# Side-chain swaps in a minibinder against the RecR Toprim domain

The target was the Toprim domain of recombination protein RecR from *Heliobacterium modesticaldum*.

Target sequence: AVICVVEEPRDVVAVEKTREYRGHYHVLHGALSPIEGVGPEQLRISQLMARLADPELKEVIVATNPTVEGEATAAYLARLIKPMGVKVTRIAHGLP

Starting binder sequence: GMGARIDAFEAAAPGMTRAEVSRTFGALLRKSLNVVIRYRRLKRRGRNYAAPERLIRKMIALPKRLIRRNPGLKDFFDPYIWFLESVLRDQ

The two are predicted to dock like this:
Amino acid sequence: AVICVVEEPRDVVAVEKTREYRGHYHVLHGALSPIEGVGPEQLRISQLMARLADPELKEVIVATNPTVEGEATAAYLARLIKPMGVKVTRIAHGLP
Amino acid sequence: GMGARIDAFEAAAPGMTRAEVSRTFGALLRKSLNVVIRYRRLKRRGRNYAAPERLIRKMIALPKRLIRRNPGLKDFFDPYIWFLESVLRDQ
């Protein structure tokens, strides 16, 4: 099983338009931003982590936007999730 | 139990390489996610959540002790500490 992580609900549409993914989604409702004061507590990261309790979940695809905030979010999730034995794949939705 | 697994990890950690710490603690954390789920369920329902809370606090305190002995582990443990503390703050 695979979960694709996006920043906002509308980003699900962008990922689906690639026609390369047909799995489940997790919406963070934002991205990490130290300048704006947005930390992990203000995103749905805790809820994503709870989904990792399912042993059938083998991969998390991080499809946050190709922005400083999106890359920071992807790096944070990778550091948190990879040591748990879950594959983490980074894609930037909307890129050819 | 989960408490015994936490204690066993702490006892073994001084002899581990960085890669071993990462792999072993990551696996321990993944097993403890059911504790986080139980904590949230009990808290949401207004039930006694003291037991799972104690385990979560133990999972926070252990890496902080390891960082005090080896500050080089801080970058590895900080995201986990942030995650677990956020679980306790989430009302």

All structures and binding outcomes described here were predicted by computation, and none was measured in an assay.

## G26Y and R30Y

The paired swaps G26Y and R30Y were predicted to weaken binding greatly, so the starting design remained the incumbent. Both positions lay in binder helix 2. Gly26 had only grazed target Pro83 and Met84, whereas Arg30 had hydrogen-bonded to the target backbone at Leu52, Asp54, Leu57 and Met84 while resting against Met84. The mutant could not be placed reliably on the target. Crowding at position 26 and loss of the arginine were both plausible causes, but the pair did not separate them.

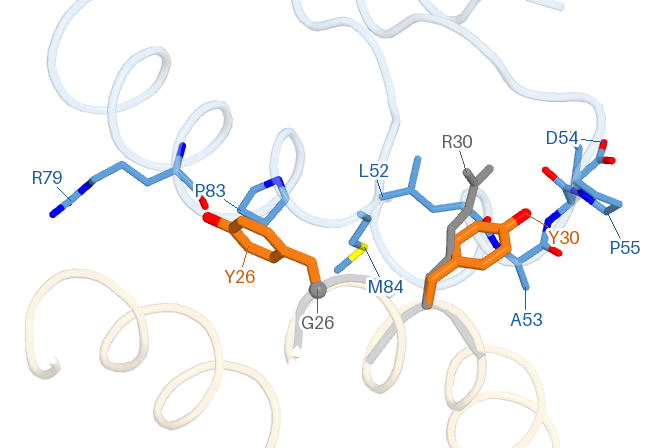
G26Y and R30Y laid onto the incumbent's pose, with old side chains in gray, new ones in orange and target residues, including Leu52, Asp54, Pro83 and Met84, in blue. Dashes in these pictures mark polar contacts in a single prediction; a bond that most other predictions lack is treated as absent in the text.

## F83V

In binder helix 4, F83V was predicted to be harmless but offered no gain, and it was not kept. Valine lay against target Ser46, Met49 and Leu80, as phenylalanine had, although binder Tyr80 lost its contact with target Pro83. A smaller hydrophobic side chain apparently served this patch about as well as an aromatic ring.

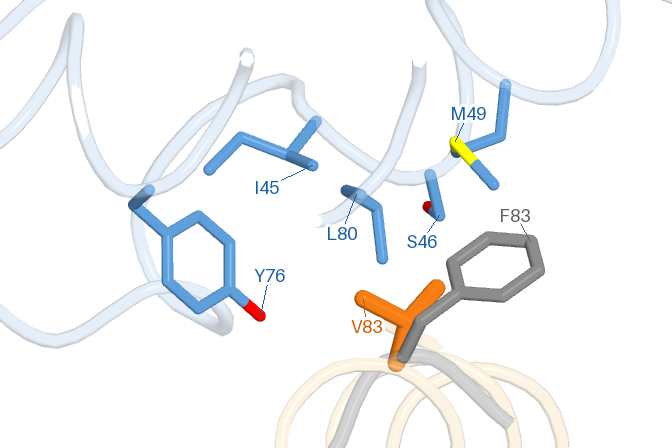
F83V among target Ile45, Ser46, Met49, Tyr76 and Leu80.

## R30V

Predicted affinity fell steeply with R30V, and the incumbent stood. No dependable binding mode emerged for the mutant. Arginine can offer hydrogen bonds to several backbone carbonyls at the end of a long, flexible chain, whereas valine's side chain is short and has no donor. Losing the links to the target backbone around Leu52 and Asp54 was therefore the likely cause.

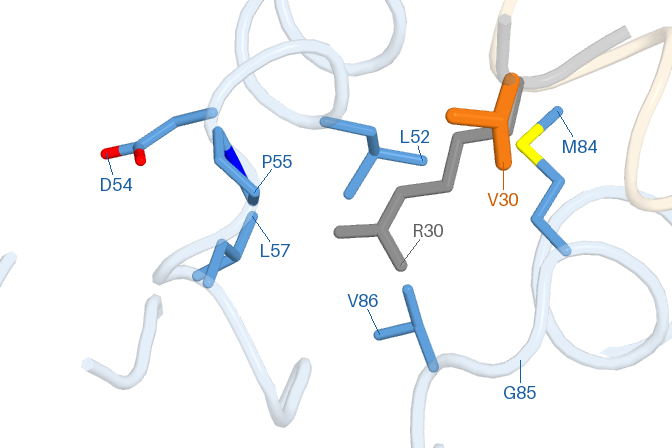
R30V superimposed on the incumbent's pose, near target Leu52, Asp54, Leu57 and Met84.

## D75P and S86E

Together, D75P and S86E were expected to hurt binding severely, and neither was retained. In the incumbent's helix 4, Asp75 had made only glancing contact with target Arg79, and Ser86 had rested against target Glu41. The mutant's position on the target was uncertain. Proline may have distorted the helix, or the new glutamate may have repelled Glu41, but neither swap could be blamed individually.

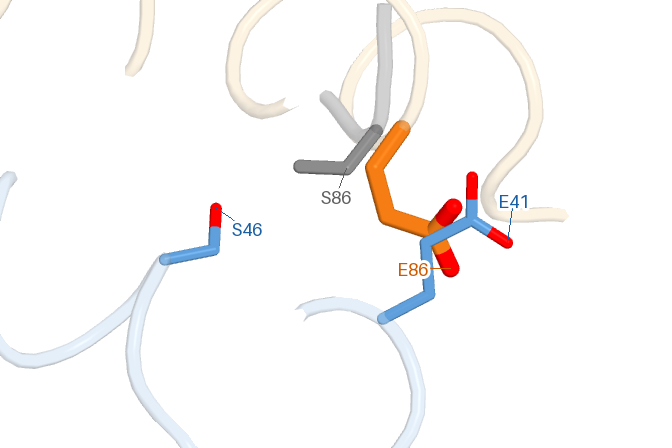
S86E laid onto the incumbent's pose, beside target Glu41 and Ser46.

## R30H

The swap R30H was predicted to diminish binding sharply and was discarded. As with valine, the mutant yielded no trustworthy complex. Histidine can donate a hydrogen bond, but it is shorter than arginine and mostly uncharged at neutral pH. Polarity alone thus seemed insufficient to bridge the target backbone between the Leu52 region and Met84.

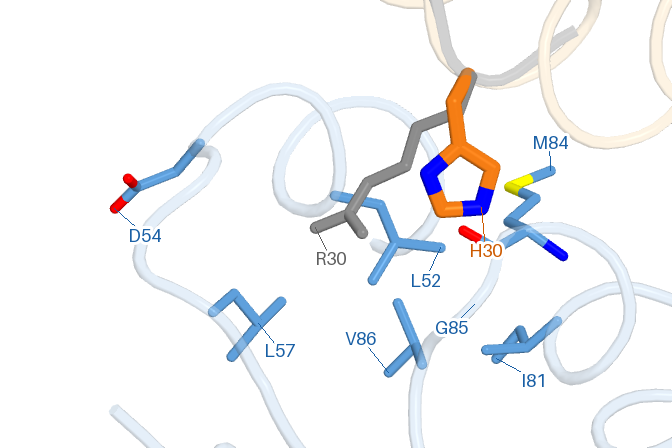
R30H overlaid on the incumbent's pose, with target Leu52, Asp54, Leu57 and Met84.

## W82I

Predicted affinity was essentially unchanged by W82I, which left the incumbent in place. Tryptophan at this helix 4 position had leaned on target Pro40, and isoleucine preserved the contact. The proline ring seemed to need only a nonpolar partner, with no particular requirement for an indole.

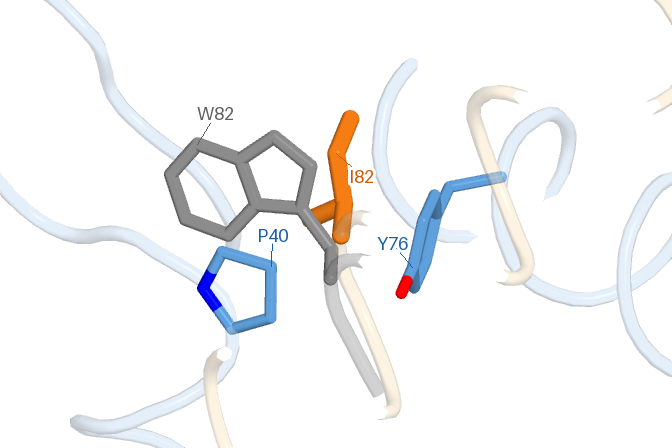
W82I beside target Pro40 and Tyr76.

## R40E

The charge reversal R40E, in binder helix 2, was predicted to strengthen binding greatly, and this mutant became the incumbent. Arg40 had lain against target Ser46 and hydrogen-bonded to both its backbone and its side chain. Glu40 kept only the bond to the side chain. In helix 4, however, binder Phe83 gained a backbone hydrogen bond to target Tyr76, and binder Ser86 came to rest against target Pro40. The reduced local contact did not explain the gain, which may instead have reflected better seating of helix 4.

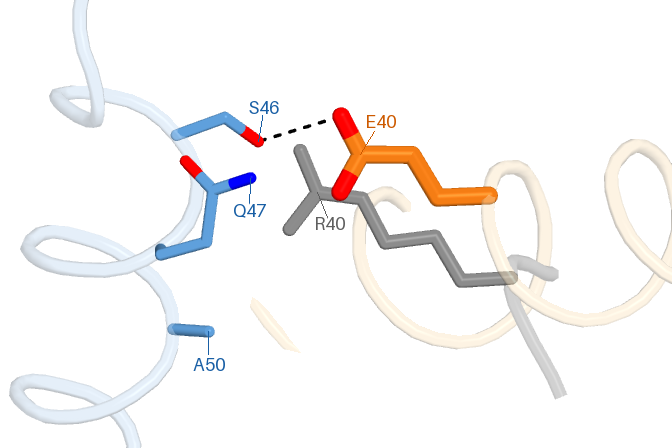
R40E next to target Ser46, Gln47 and Ala50.

## L33I

The mutant carrying L33I was expected to lose much of its affinity and was set aside. Leu33, in binder helix 2, had nestled among target Met49, Leu52 and Ala53. Isoleucine kept Met49 and Ala53 but exchanged Leu52 for Met84, and binder Arg30 lost its hydrogen bonds to the backbone of target Asp54 and Leu57. Isoleucine branches closer to the main chain than leucine, and this difference in shape may have shifted the helix enough to dislodge the arginine one turn away.

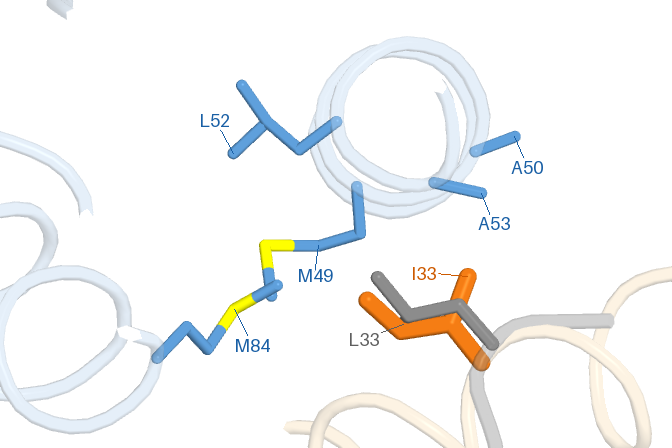
L33I among target Met49, Ala50, Leu52, Ala53 and Met84.

## D75Y

D75Y was predicted to be neutral and was not carried forward. The backbone hydrogen bond from binder position 75 to target Arg79 persisted, as suited an interaction made by the main chain. Tyrosine also lay along Arg79, but this extra packing brought no evident advantage.

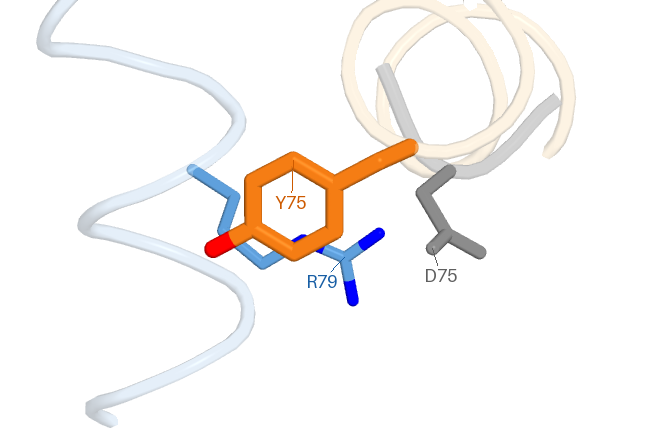
D75Y alongside target Arg79.

## S22E and D90A

In combination, S22E and D90A were predicted to boost binding, and both joined R40E in the incumbent. Binder position 22 only brushed target Pro83 before and after the swap, and position 90, in a binder loop, stayed at the fringe of target Glu41. These contacts did not account for the result. Removing an aspartate near Glu41 might have eased charge repulsion, but neither swap was examined alone.

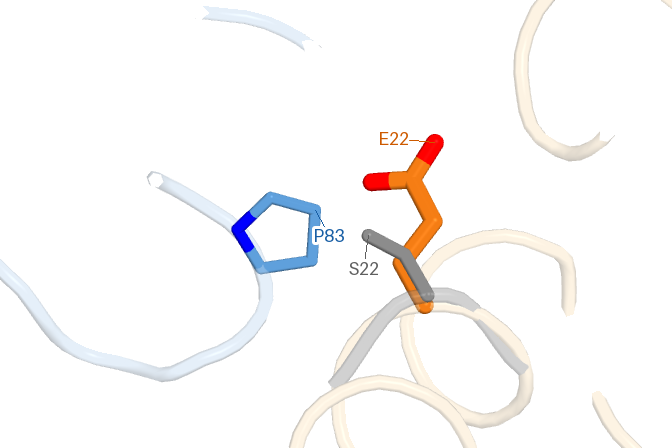
S22E near target Pro83.

## G26R and F83I

Predicted affinity dropped heavily when G26R was combined with F83I, so the pair was rejected. Binder Gly26 had sat at the edge of target Pro83 and Met84. Binder Phe83 had contacted target Ile45, Ser46, Met49 and Leu80, with a backbone hydrogen bond to Tyr76. The mutant had no well-defined placement. Since valine had been tolerated at position 83 in an earlier background, the bulky arginine at 26 was the likelier cause, although isoleucine could not be cleared.

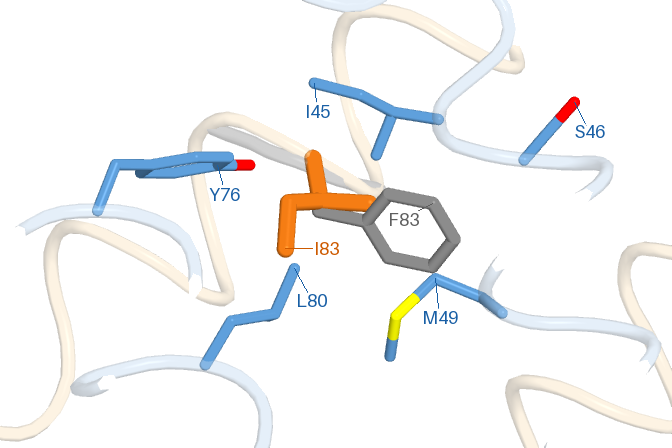
F83I laid onto the incumbent's pose, among target Ile45, Ser46, Met49, Tyr76 and Leu80.

## L33A

L33A was predicted to be harmful, and leucine was retained. In the incumbent it had contacted target Met49, Leu52, Ala53 and Met84, whereas alanine scarcely reached Met49, Ala50 and Ala53. Binder Arg30 gained packing against target Leu52, as did binder Ile37 against target Ser46 and Gln47. Meanwhile, binder Phe83 lost its links to target Tyr76 and Leu80, and binder Ser86 parted from target Pro40. The binder may have settled into the vacated space at the expense of helix 4.

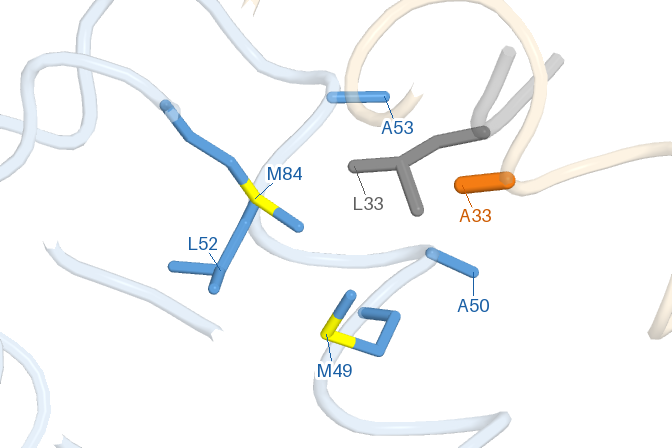
L33A facing target Met49, Ala50, Leu52, Ala53 and Met84.

## R30Y

On its own, R30Y was predicted to weaken binding drastically, and the incumbent was unchanged. Arg30 had been bonded to the backbone of target Leu52, Asp54 and Leu57 and had lain against Met84. With tyrosine, no reliable arrangement was found. A rigid ring bearing one hydroxyl probably could not stand in for the guanidinium group, and the damage required no accompanying swap at position 26.

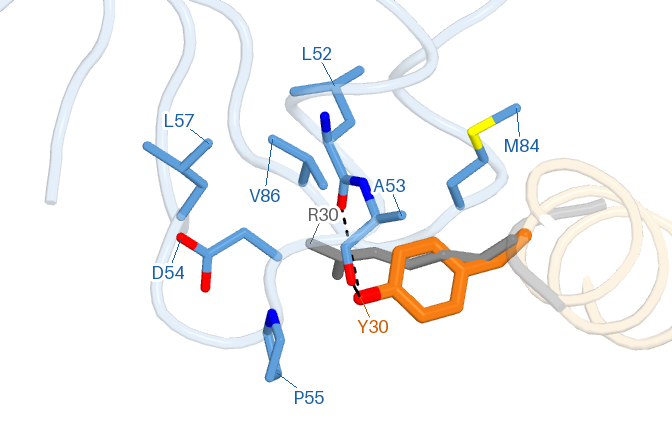
R30Y with target Leu52, Asp54, Leu57 and Met84.

## I37F and D75A

The double swap of I37F and D75A was expected to hurt binding and was not adopted. In binder helix 2, Ile37 had contacted target Ala50, and phenylalanine extended to Met49 and Ala53 as well. Binder Leu33, however, lost its hold on target Leu52 and Ala53. In helix 4, Ala75 kept the backbone hydrogen bond to target Arg79, and binder Pro79 gained contact with target Leu80. The larger ring may have displaced Leu33, although a contribution from D75A could not be excluded.

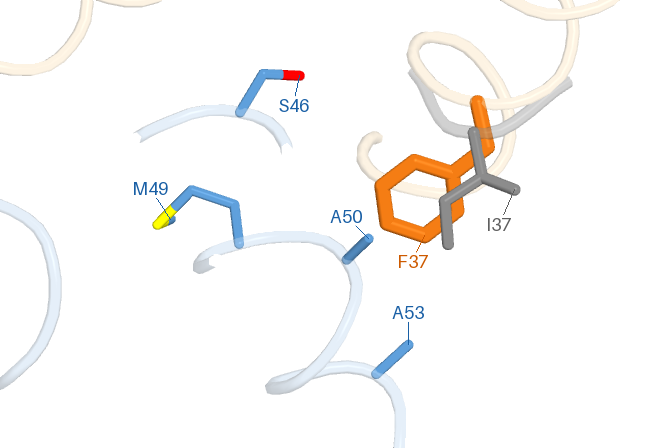
I37F beside target Ser46, Met49, Ala50 and Ala53.

## Y80S

Predicted affinity rose with Y80S, which was added to the incumbent. Tyr80, in binder helix 4, had rested on target Leu80. Serine hardly reached that leucine, but the neighbouring binder Pro79 now packed against it. Removing the bulky ring may have allowed the helix to approach the target more closely.

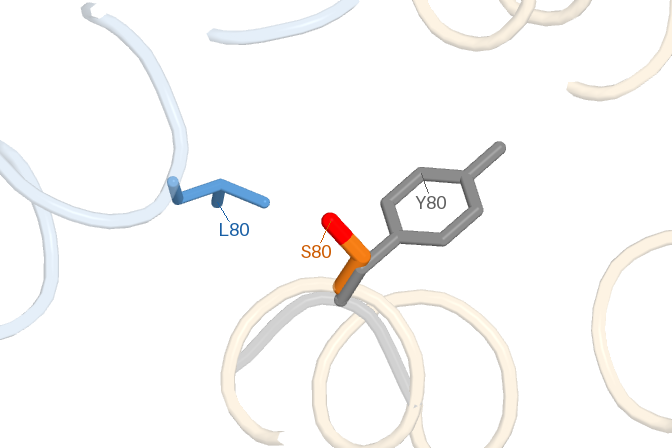
Y80S opposite target Leu80.

## G26W

G26W was predicted to be very harmful, so glycine stayed. Where glycine had only skimmed target Pro83 and Met84, tryptophan pressed against Pro83. Binder Arg30 lost its hydrogen bonds to the backbone of target Asp54 and Leu57, along with its packing on Met84. Glycine's value probably lay in leaving room for a close approach, a reading consistent with the double mutants that carried tyrosine or arginine here.

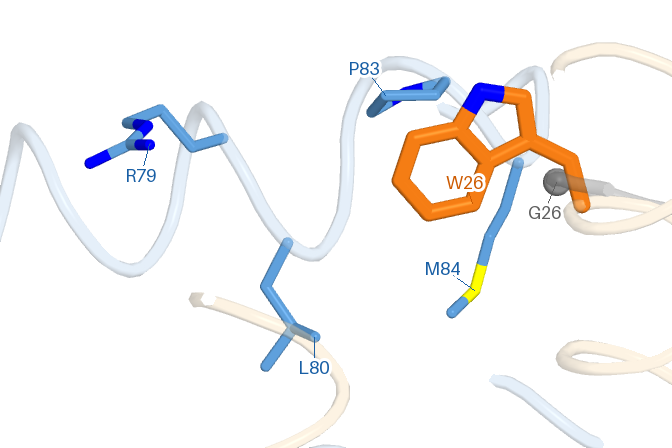
G26W near target Arg79, Leu80, Pro83 and Met84.

## L29F

In binder helix 2, L29F was expected neither to help nor to hurt, and the incumbent was kept. Leucine had contacted target Met84, and phenylalanine reached Met49 and Leu80 in addition. Elsewhere, binder Arg89 lost its packing against target Glu41. The hydrophobic patch appeared to accommodate the ring without any net benefit.

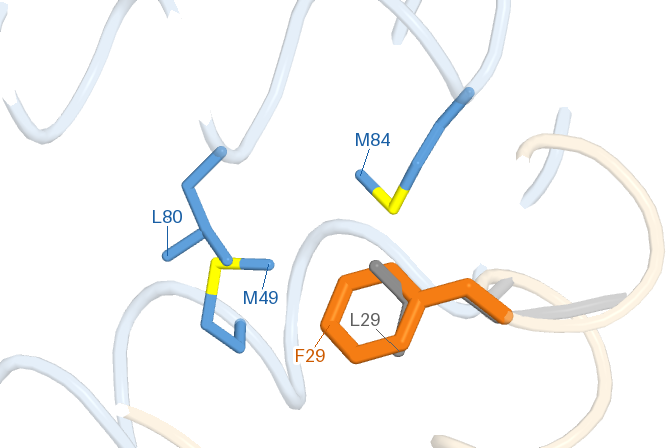
L29F against target Met49, Leu80 and Met84.

## The design carrying S22E, R40E, Y80S and D90A

The best design in the series combined S22E, R40E, Y80S and D90A, and it was predicted to bind far more strongly than the starting design. Its interface was modelled with confidence and was formed by binder helices 2 and 4.

Final binder sequence: GMGARIDAFEAAAPGMTRAEVERTFGALLRKSLNVVIRYERLKRRGRNYAAPERLIRKMIALPKRLIRRNPGLKDFFDPSIWFLESVLRAQ

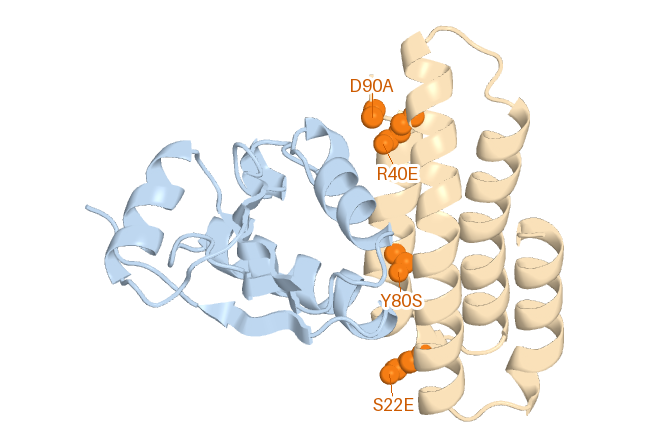
The whole final complex, with the target in pale blue, the binder in pale orange and the side chains introduced by S22E, R40E, Y80S and D90A as orange spheres.

## What the predictions favored

On binder helix 2, the predictions favored arginine at position 30, bonded to the target backbone at Leu52, Asp54, Leu57 and Met84. Valine, histidine and tyrosine were all poor substitutes. Position 33 was best served by leucine, fitted among target Met49, Leu52, Ala53 and Met84, and position 26 by glycine. Glutamate was strongly preferred to arginine at position 40, opposite target Ser46, while position 29 accepted leucine or phenylalanine.

Binder helix 4 was more permissive. Positions 82 and 83 supplied hydrophobic contacts and tolerated isoleucine and valine, respectively. Serine was favored over tyrosine at position 80, beside binder Pro79, which lay against target Tyr76, Arg79 and Leu80. Position 75 bonded through its backbone, and binder Arg89, which was never varied, formed a salt bridge with target Glu41. The binder's Glu22 and Ala90 were supported only as a pair.

The predictions argued most clearly against replacing binder Arg30, shortening or reshaping Leu33, and adding bulk at position 26. Phenylalanine at 37, proline at 75 and glutamate at 86 were also suspect, though seen only in double mutants. Overall, the favored binder kept Arg30 and Leu33 fully seated on the target, and new contacts did not compensate for disturbing them.